What does a binder find when it settles on this target? Mostly helix. Picture a greasy stripe of leucines, alanines and valines, with two arginines at one end, acidic residues toward the other, and a loop near the chain's end closing off one side. The target is a DUF1257 domain-containing protein from unclassified Synechococcus, and the sequence shown may be only one domain of it. The binder is a nanobody. Every structure and every outcome here is computed, none is measured: each mutant is judged from a predicted complex and how favorable its interface looks.

The target's sequence: MFDKAGIQTVSHLSILPTALTDLDRLASVLVAQGYRVEREGRLIGFAGESLRFDLKATSCAGIHFAWRRSASGPQLELIADLERQGASDTYQPRLQRILRLYALSQALDEVEASPALKDVCAC

The starting nanobody, numbered straight along its chain: EVQLVESGGGLVQAGGSLRLFCAASGFTSSDYDIAWLRQAPGKRREWVALITSDDIKLYADSVKDRFTISRDNAKNTVSLQMNSLKPEDTAIYFCARFEGLTATLWGQGTQVTVSS

This is the structural model for those sequences.
Amino acid sequence: MFDKAGIQTVSHLSILPTALTDLDRLASVLVAQGYRVEREGRLIGFAGESLRFDLKATSCAGIHFAWRRSASGPQLELIADLERQGASDTYQPRLQRILRLYALSQALDEVEASPALKDVCAC
Amino acid sequence: EVQLVESGGGLVQAGGSLRLFCAASGFTSSDYDIAWLRQAPGKRREWVALITSDDIKLYADSVKDRFTISRDNAKNTVSLQMNSLKPEDTAIYFCARFEGLTATLWGQGTQVTVSS
Repeated sequence: MFDKAGIQTVSHLSILPTALTDLDRLASVLVAQGYRVEREGRLIGFAGESLRFDLKATSCAGIHFAWRRSASGPQLELIADLERQGASDTYQPRLQRILRLYALSQALDEVEASPALKDVCAC
Repeated sequence: EVQLVESGGGLVQAGGSLRLFCAASGFTSSDYDIAWLRQAPGKRREWVALITSDDIKLYADSVKDRFTISRDNAKNTVSLQMNSLKPEDTAIYFCARFEGLTATLWGQGTQVTVSS
């Protein structure tokens, strides 16, 4: 067991649970950040291991992220090459930005038609 | 005094252009995510565009490729350039400051009316 969070590792690729459920929203926020996105493919690890993804995003600098739908529910799992990319000092900040924009996009779609201009008057 | 003030609204013919401004007072706008939202008569308020504190821009599908959000740090303003306007863009337009997922400050709004 090589991790503390119940993370599954397949050779040099780790499968990390996430709370994300909406592939189209995820693709949209990735495109907005300048990532090239691909749908439905396979991620090949350094040792030749192969995992199917439902969505992959690649930056112009070559950092990539991939997700697949969980077999047990609607959640997405992050497929991560922690040994090669996870050590990069830009990997975690990029992932955090993706997740933040996803959550904000979801919150924006859920903003209610509200008489609560009172809530925004900083009273 | 912490506030947002919208300006630049008005009457414009379909196909025309208009630029809205959101002026921040009492805080630095570039420290926050700022969104434009709109509310048409009898409809729910909907978001239009977002600029994050690190300059990532996101647009609602209905305005993508026609509207452009931008930030002018020297003037502490966020603007919305609206091109190829349609009658369905008629609404009161609001800017809002976000902290995390919550809108913590709203402007009073500026009316945009697009006639055919």

On the target, the stripe includes L101, L104, A107, L108 and V111. The arginines are R97 and R100, the acids D109 and E112, and V29, A32 and Q33 come from a neighboring helix. On the binder, D33 and D54 face the arginines, L50, F98 and L101 lie along the stripe, and I56 and L58 reach the neighboring helix. The framework's W47 and W106 add contacts with L108 and D109, and with V111 and V120. This is our first working design. Now let us change it.

What's the effect of T52W/F98W/G100W on binding to the target? In the binder, F98 lies against the target's L104 and L108, T52 only grazes R100 and L101, and G100 just reaches L104. Negative, by prediction, and heavily so; the working design stays. The model finds no placement it trusts, so there are no new contacts to read. Perhaps three large tryptophans are too much bulk to fit at once, but the trio can't say which one matters.

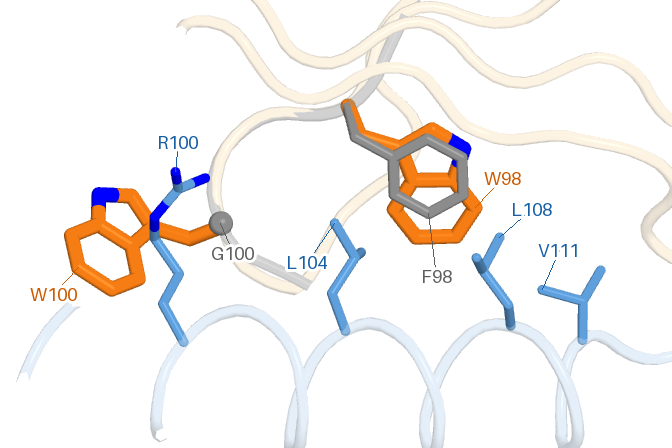
The binder changes F98W and G100W, old side chains gray and new ones orange, laid onto the earlier pose near target residues R100, L104, L108 and V111 in blue. Throughout, dashed lines are the polar contacts of just the one model drawn; only those that persist from model to model count as bonds in the text.

Describe the change in predicted affinity resulting from L50K/T104I. L50 sits between the target's L104 and L108, while T104 has a faint touch on V120. Predicted affinity falls, by a large margin, and the mutant is set aside. Again the model offers no reliable pose. A likely reason is that lysine brings a charge to a spot lined with leucine, though T104I changes alongside it and may share the blame.

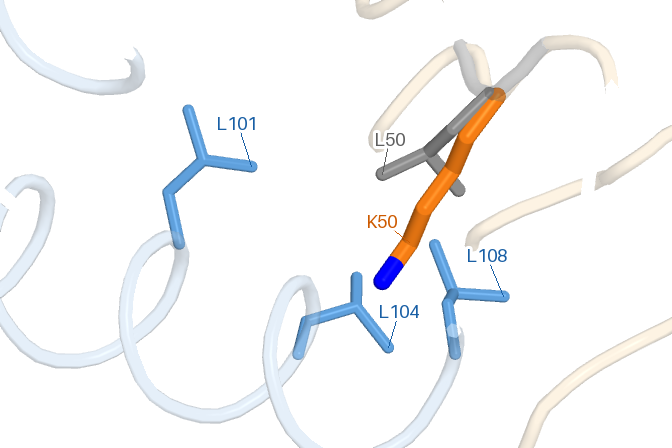
The binder change L50K, laid onto the earlier pose beside target residues L101, L104 and L108.

Say we engineered L105S into the binder. Gain, loss, or no real change in binding? L105 lies near the end of the third loop and makes only slight contact with the target's V120. No real change, the prediction says, so the working design stands as it was. S105 holds no steady contact with the target. Presumably so little greasy contact was at stake that losing it costs next to nothing.

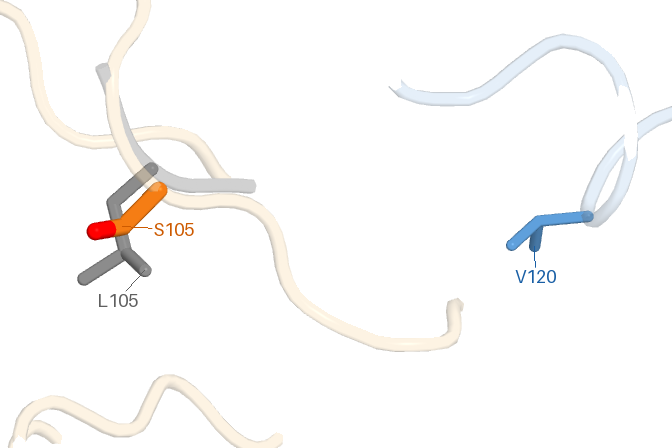
The binder change L105S near target residue V120.

Does D33E/D54R compromise binding relative to the working design? Both aspartates form salt bridges with the target's arginines: D33 with R100, D54 with R97 and R100. D33 also leans on L104, and D54 on R97. Yes, the model expects it to compromise binding, and the mutant is not kept. E33 preserves its salt bridge and its leucine contact. R54, however, now sits near R97, positive beside positive, and that repulsion is the likelier culprit. New contacts from the binder's R45 to L117 and W106 to S114 don't make up for it.

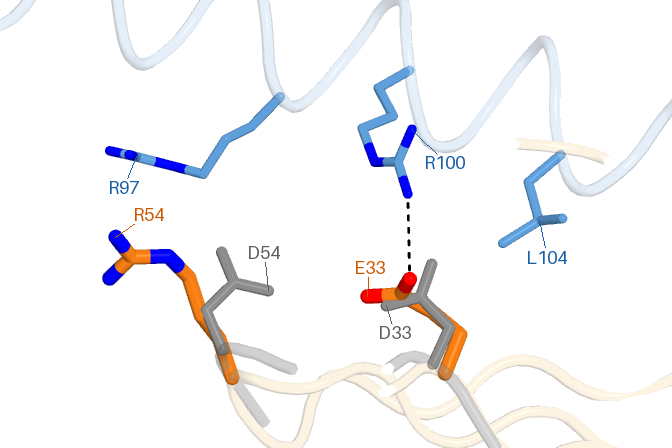
The binder changes D33E and D54R near target residues R97, R100 and L104.

Choose one label for F98A/L101S: beneficial, detrimental, or neutral. F98 covers the target's L104 and L108, and the binder's own L101 nestles against A103, L104 and A107. Detrimental, the prediction says, and severely; we go on with the working design. No dependable pose emerges. Two greasy side chains have shrunk together, one of them also turning polar, so the stripe probably loses much of its cover. The pair leaves their separate shares unknown.

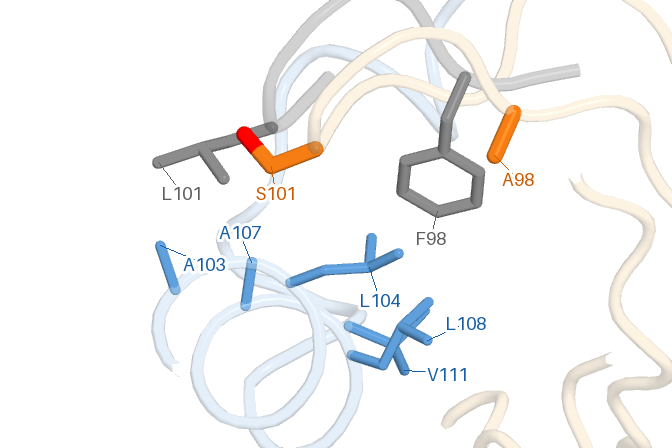
The binder changes F98A and L101S near target residues A103, L104, A107, L108 and V111.

What's the effect of L50N/L58F/G100P on binding to the target? L50 touches the target's L104 and L108, L58 touches V29, and G100 barely meets L104. Negative, in the model's view, and strongly; the mutant is dropped. Once more there is no pose worth interpreting. Asparagine is polar where the target is greasy, which plausibly hurts, but phenylalanine's extra size and proline's stiffness arrive in the same mutant.

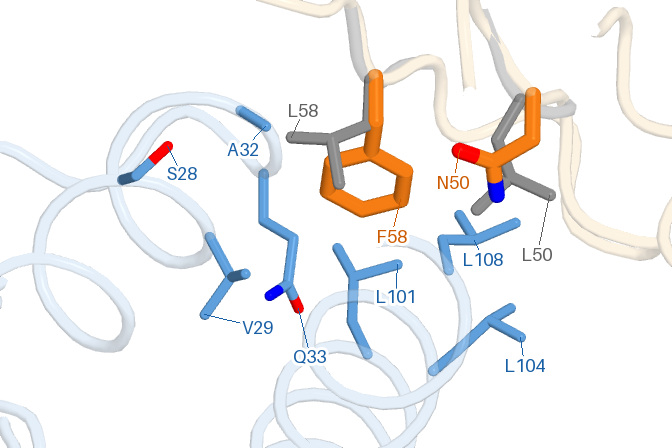
The binder changes L50N and L58F, laid onto the earlier pose near target residues S28, V29, A32, Q33, L101, L104 and L108.

Describe the change in predicted affinity resulting from D33N. Here D33 is tested alone, with its salt bridge to the target's R100 and its contact with L104. Predicted affinity holds steady, and the working design remains. N33 keeps the leucine contact but has no charge to offer the arginine. It seems that this salt bridge, taken by itself, contributes little to the predicted binding.

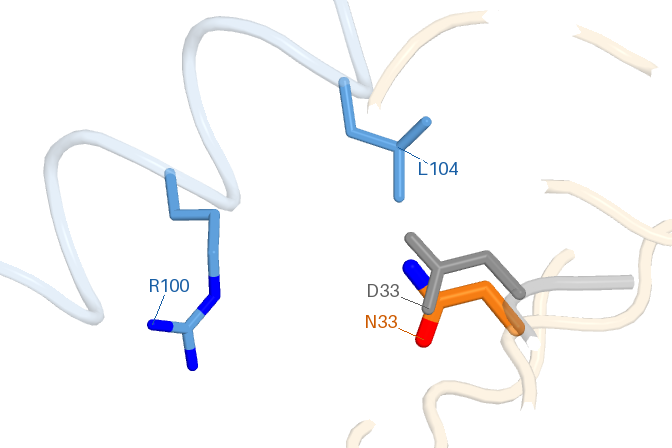
The binder change D33N near target residues R100 and L104.

Say we engineered L50V/F98W into the binder. Gain, loss, or no real change in binding? Both old residues rest on the target's L104 and L108. Gain, by prediction, and this mutant becomes the working design. V50 keeps both leucines. W98 keeps them too and extends to A107 and V111, while the binder's D33 loses its touch on L104. Tryptophan's larger aromatic surface probably helps cover the stripe, though the two changes aren't separated.

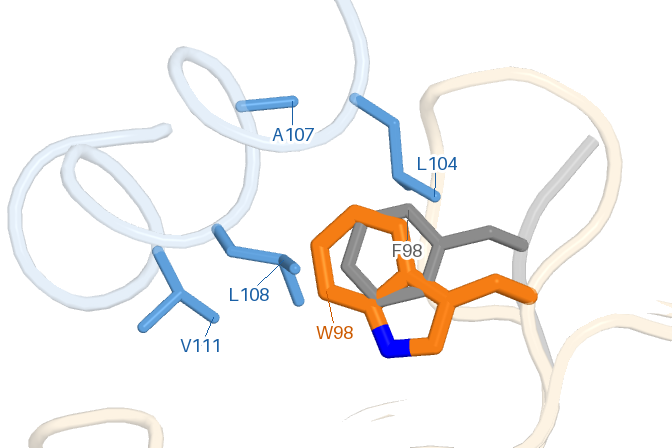
The binder change F98W near target residues L104, A107, L108 and V111.

Does I56V/L58F/L101P compromise binding relative to the working design? I56 touches the target's A32, Q33 and L101; L58 touches V29 and A32; the binder's L101 touches A103, L104 and A107. Yes, it is predicted to compromise it, and the change isn't carried forward. V56 keeps all its contacts, but F58 loses V29 and P101 only brushes A103 and A107. The binder also shifts: L37 leaves V111, R44 hydrogen-bonds to the backbone of E112, and E46 comes close to that same acid. The thinner greasy contact at 58 and 101 may explain the loss.

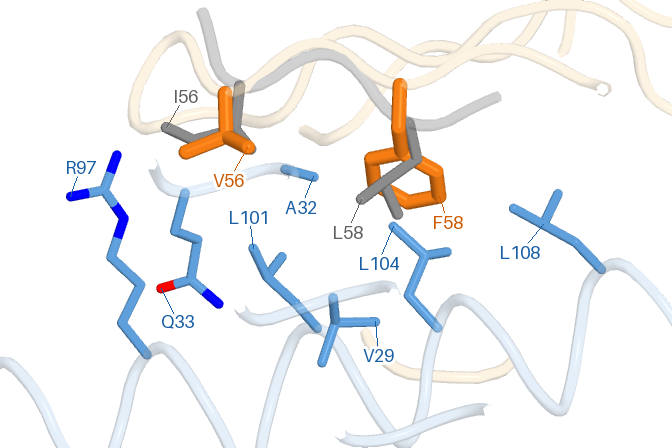
The binder changes I56V and L58F near target residues V29, A32, Q33, R97, L101, L104 and L108.

Choose one label for V50I/L58I: beneficial, detrimental, or neutral. V50 lies on the target's L104 and L108, L58 on V29 and A32. Detrimental, the model predicts, so the working design is unchanged. I50 holds both leucines. I58 loses V29 and is left with faint touches on A32 and L101. Since isoleucine is as greasy as leucine, its different shape may be what fits poorly at 58, but the pair doesn't prove it.

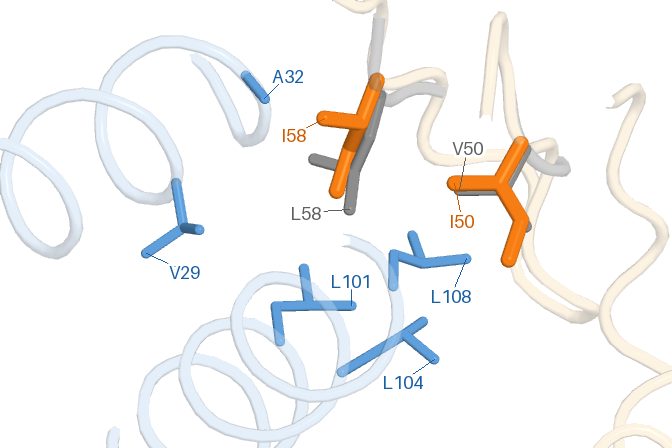
The binder changes V50I and L58I near target residues V29, A32, L101, L104 and L108.

What's the effect of V50R/W98F/L101I on binding to the target? All three old residues lie along the greasy stripe: V50 on L104 and L108, W98 on those two plus A107 and V111, and the binder's L101 on A103, L104 and A107. Negative, the prediction says, and by a wide margin; nothing is carried forward. The model can't place the mutant with confidence. A charged arginine among leucines is a reasonable suspect, as lysine was, but again it has company.

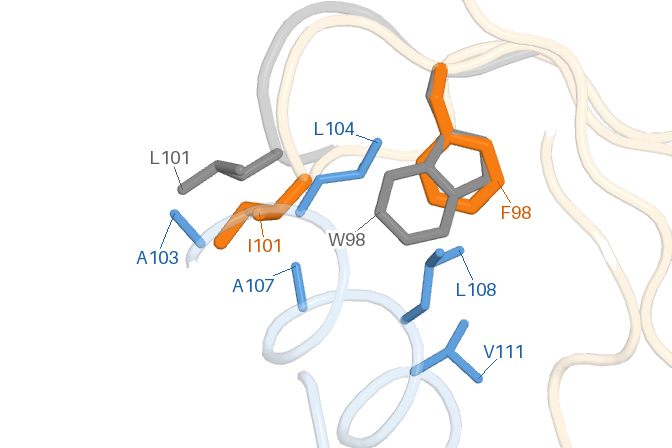
The binder changes W98F and L101I, laid onto the earlier pose near target residues A103, L104, A107, L108 and V111.

Describe the change in predicted affinity resulting from D54E. In the working design, D54 makes salt bridges with the target's R97 and R100. Predicted affinity rises, and E54 joins the working design. Both salt bridges remain, and the side chain now also lies against R97. Elsewhere the binder's D33 regains L104, while its L101 gives that leucine up. Glutamate has the same charge on a longer side chain, which likely lets it do both jobs. This change was made alone, so the credit is its own.

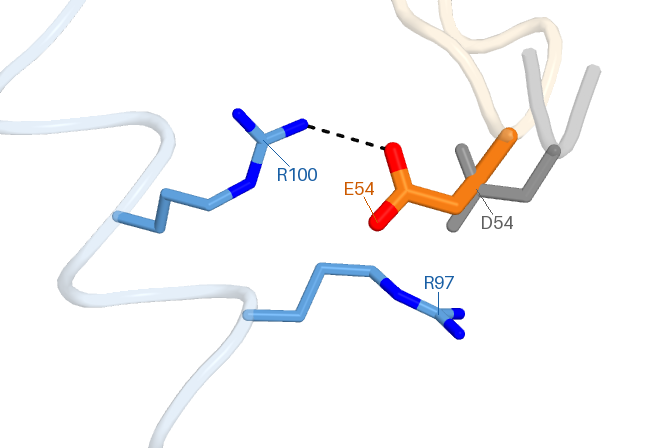
The binder change D54E near target residues R97 and R100.

Say we engineered S29A/S53Y/T104S into the binder. Gain, loss, or no real change in binding? S29 and T104 have no steady contact with the target, and S53 merely skims R100. Gain, in the model's estimate, and all three changes are carried forward. A29 and S104 still touch nothing steadily, but Y53 now rests on R100. E54 loses its salt bridge with R97 and keeps the one with R100. The contacts point to tyrosine's larger aromatic side chain as the likely help, without isolating it.

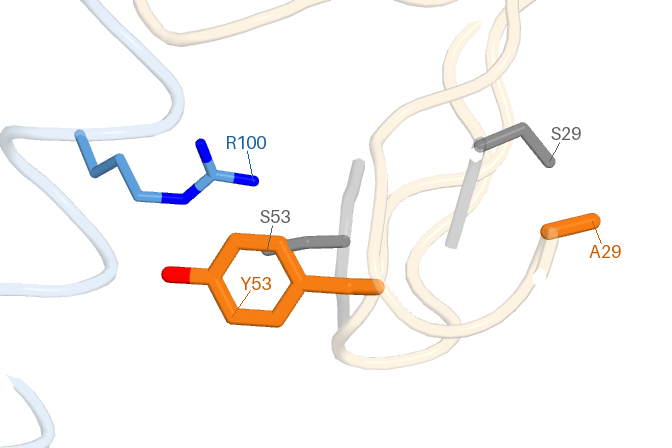
The binder changes S53Y and S29A, with target residue R100.

Does D33K/I56T/S104D compromise binding relative to the working design? D33 has its salt bridge with the target's R100 and its contact with L104, I56 touches A32, Q33 and L101, and S104 touches nothing steadily. Yes, it is predicted to compromise it badly, and the mutant is rejected. K33 keeps only L104, T56 keeps only L101, and D104 finds no partner. The binder shifts, too: E54 regains R97, but E46 leaves E112, Y53 leaves R100 and L58 leaves V29. Swapping a negative charge for a positive one near an arginine probably hurts, and the smaller, more polar T56 may as well.

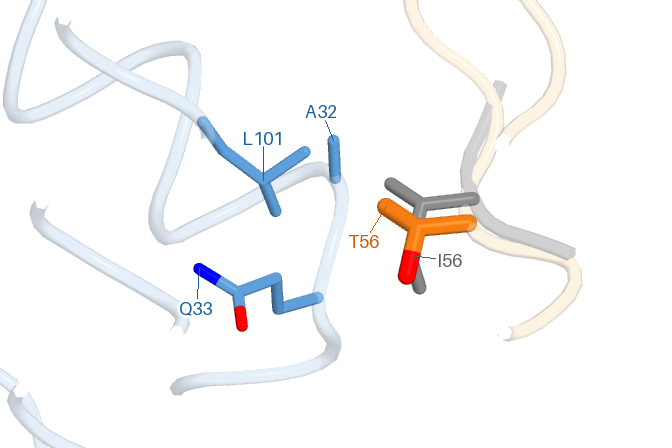
The binder change I56T near target residues A32, Q33 and L101.

Choose one label for S104D: beneficial, detrimental, or neutral. This is one of the previous three changes, now alone, at a position with no steady target contact. Neutral, by prediction, and the working design keeps S104. D104 makes no steady contact either, though the binder's E46 does lose E112. So this change alone doesn't account for the previous mutant's fall; suspicion moves to D33K, I56T or the combination.

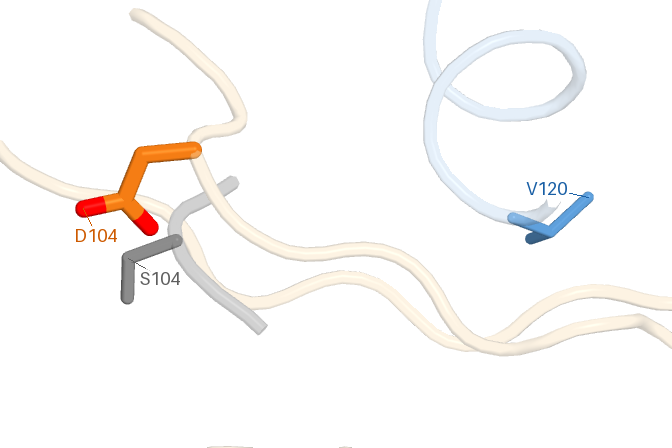
The binder change S104D, with target residue V120.

What's the effect of D33Y/L58I on binding to the target? D33 pairs with the target's R100 and leans on L104, and L58 rests on V29. Negative, the model says, and steeply, so neither change is kept. Yet Y33 hydrogen-bonds to R100 and touches L101 and L104, and I58 finds L101. The binder shifts: I56 meets R97 and W106 meets V111, while E46 loses E112 and Y53 loses R100. The contact list alone doesn't explain so large a drop; tyrosine's bulk may force the shift.

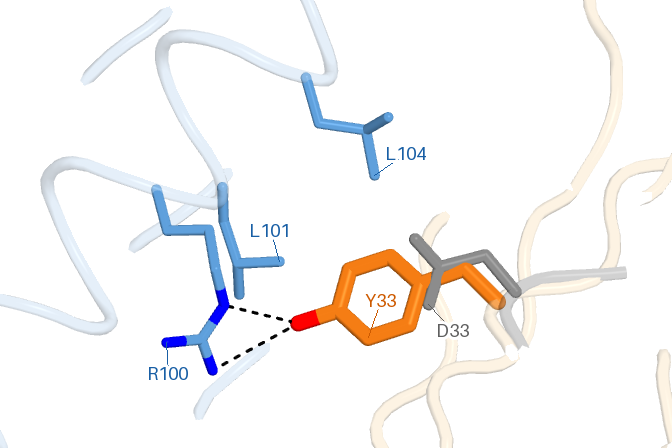
The binder change D33Y near target residues R100, L101 and L104.

Describe the change in predicted affinity resulting from Y53S/E54D. Y53 lies on the target's R100; E54 lies on R97 and forms a salt bridge with R100. Predicted affinity falls, and the working design holds. S53 has no steady contact. D54 bridges both arginines but no longer lies against R97. Less side chain against the arginines is the plausible cause, with the two shares unseparated.

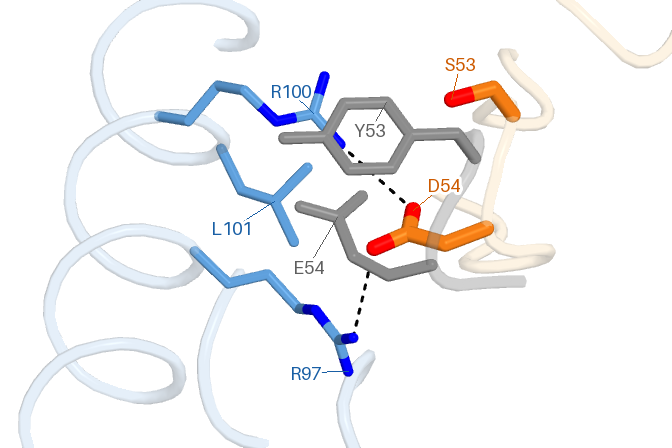
The binder changes E54D and Y53S near target residues R97, R100 and L101.

Say we engineered Y53W/I56V into the binder. Gain, loss, or no real change in binding? Y53 rests on the target's R100, and I56 on A32, Q33 and L101. No real change is predicted, so Y53 and I56 stay. W53 still covers R100, V56 keeps all three of its contacts, and the binder's T52 picks up L101. Another large aromatic and another greasy side chain seem to serve about equally well here.

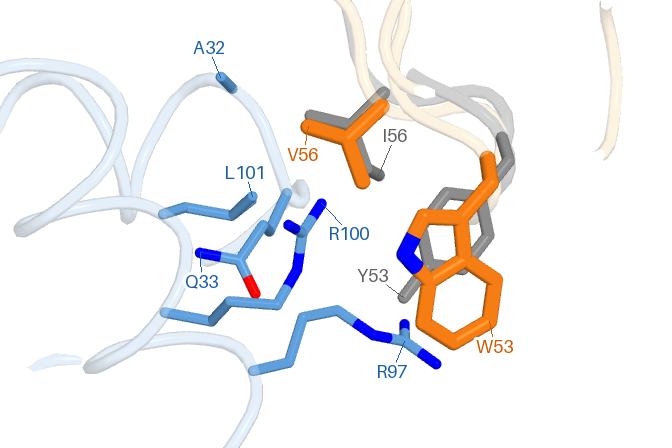
The binder changes I56V and Y53W near target residues A32, Q33, R97, R100 and L101.

So where do we end? The best design overall is the one carrying S29A, L50V, S53Y, D54E, F98W and T104S, and it is predicted to bind far better than the start.

The final nanobody: EVQLVESGGGLVQAGGSLRLFCAASGFTASDYDIAWLRQAPGKRREWVAVITYEDIKLYADSVKDRFTISRDNAKNTVSLQMNSLKPEDTAIYFCARWEGLTASLWGQGTQVTVSS

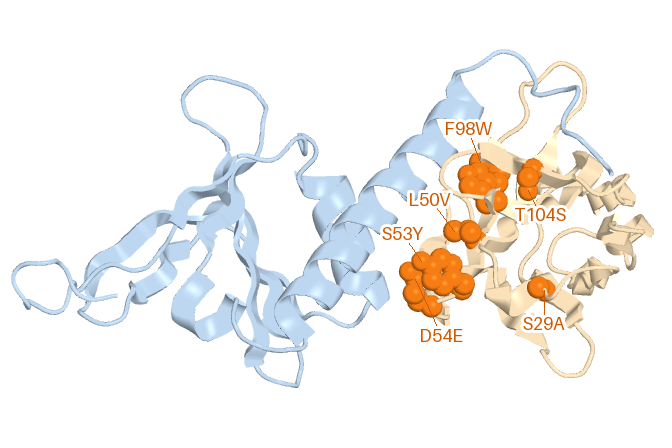
The whole final complex, with the target in pale blue, the binder in pale orange, and the side chains that differ from the start as orange spheres.

What, then, does this target want from a binder? Along its leucine stripe, the predictions favor greasy side chains: valine at 50, tryptophan at 98, leucine at 101. Lysine, asparagine and arginine at 50 all appear in heavy losses, though never alone. Tryptophan at 98 comes with a gain beside L50V, but with a loss beside two more tryptophans, so its company matters. Every replacement tried at 101 sits in a losing group.

Facing the arginines, the predictions favor glutamate at 54, the clearest single lesson, and a large aromatic at 53. At 33, aspartate and asparagine score alike, while lysine and tyrosine both come with large losses. Toward the neighboring helix, leucine at 58 looks worth keeping, and 56 accepts isoleucine or valine. W47 and W106 also hold contacts, but no mutant tests them.

What to avoid? Charge or polarity against the leucines, positive charge facing R97 and R100, and, more tentatively, anything but glycine at 100. Positions 104 and 105 matter little in the changes tested alone. All of this is what the model expects; whether any of these designs truly binds remains unknown.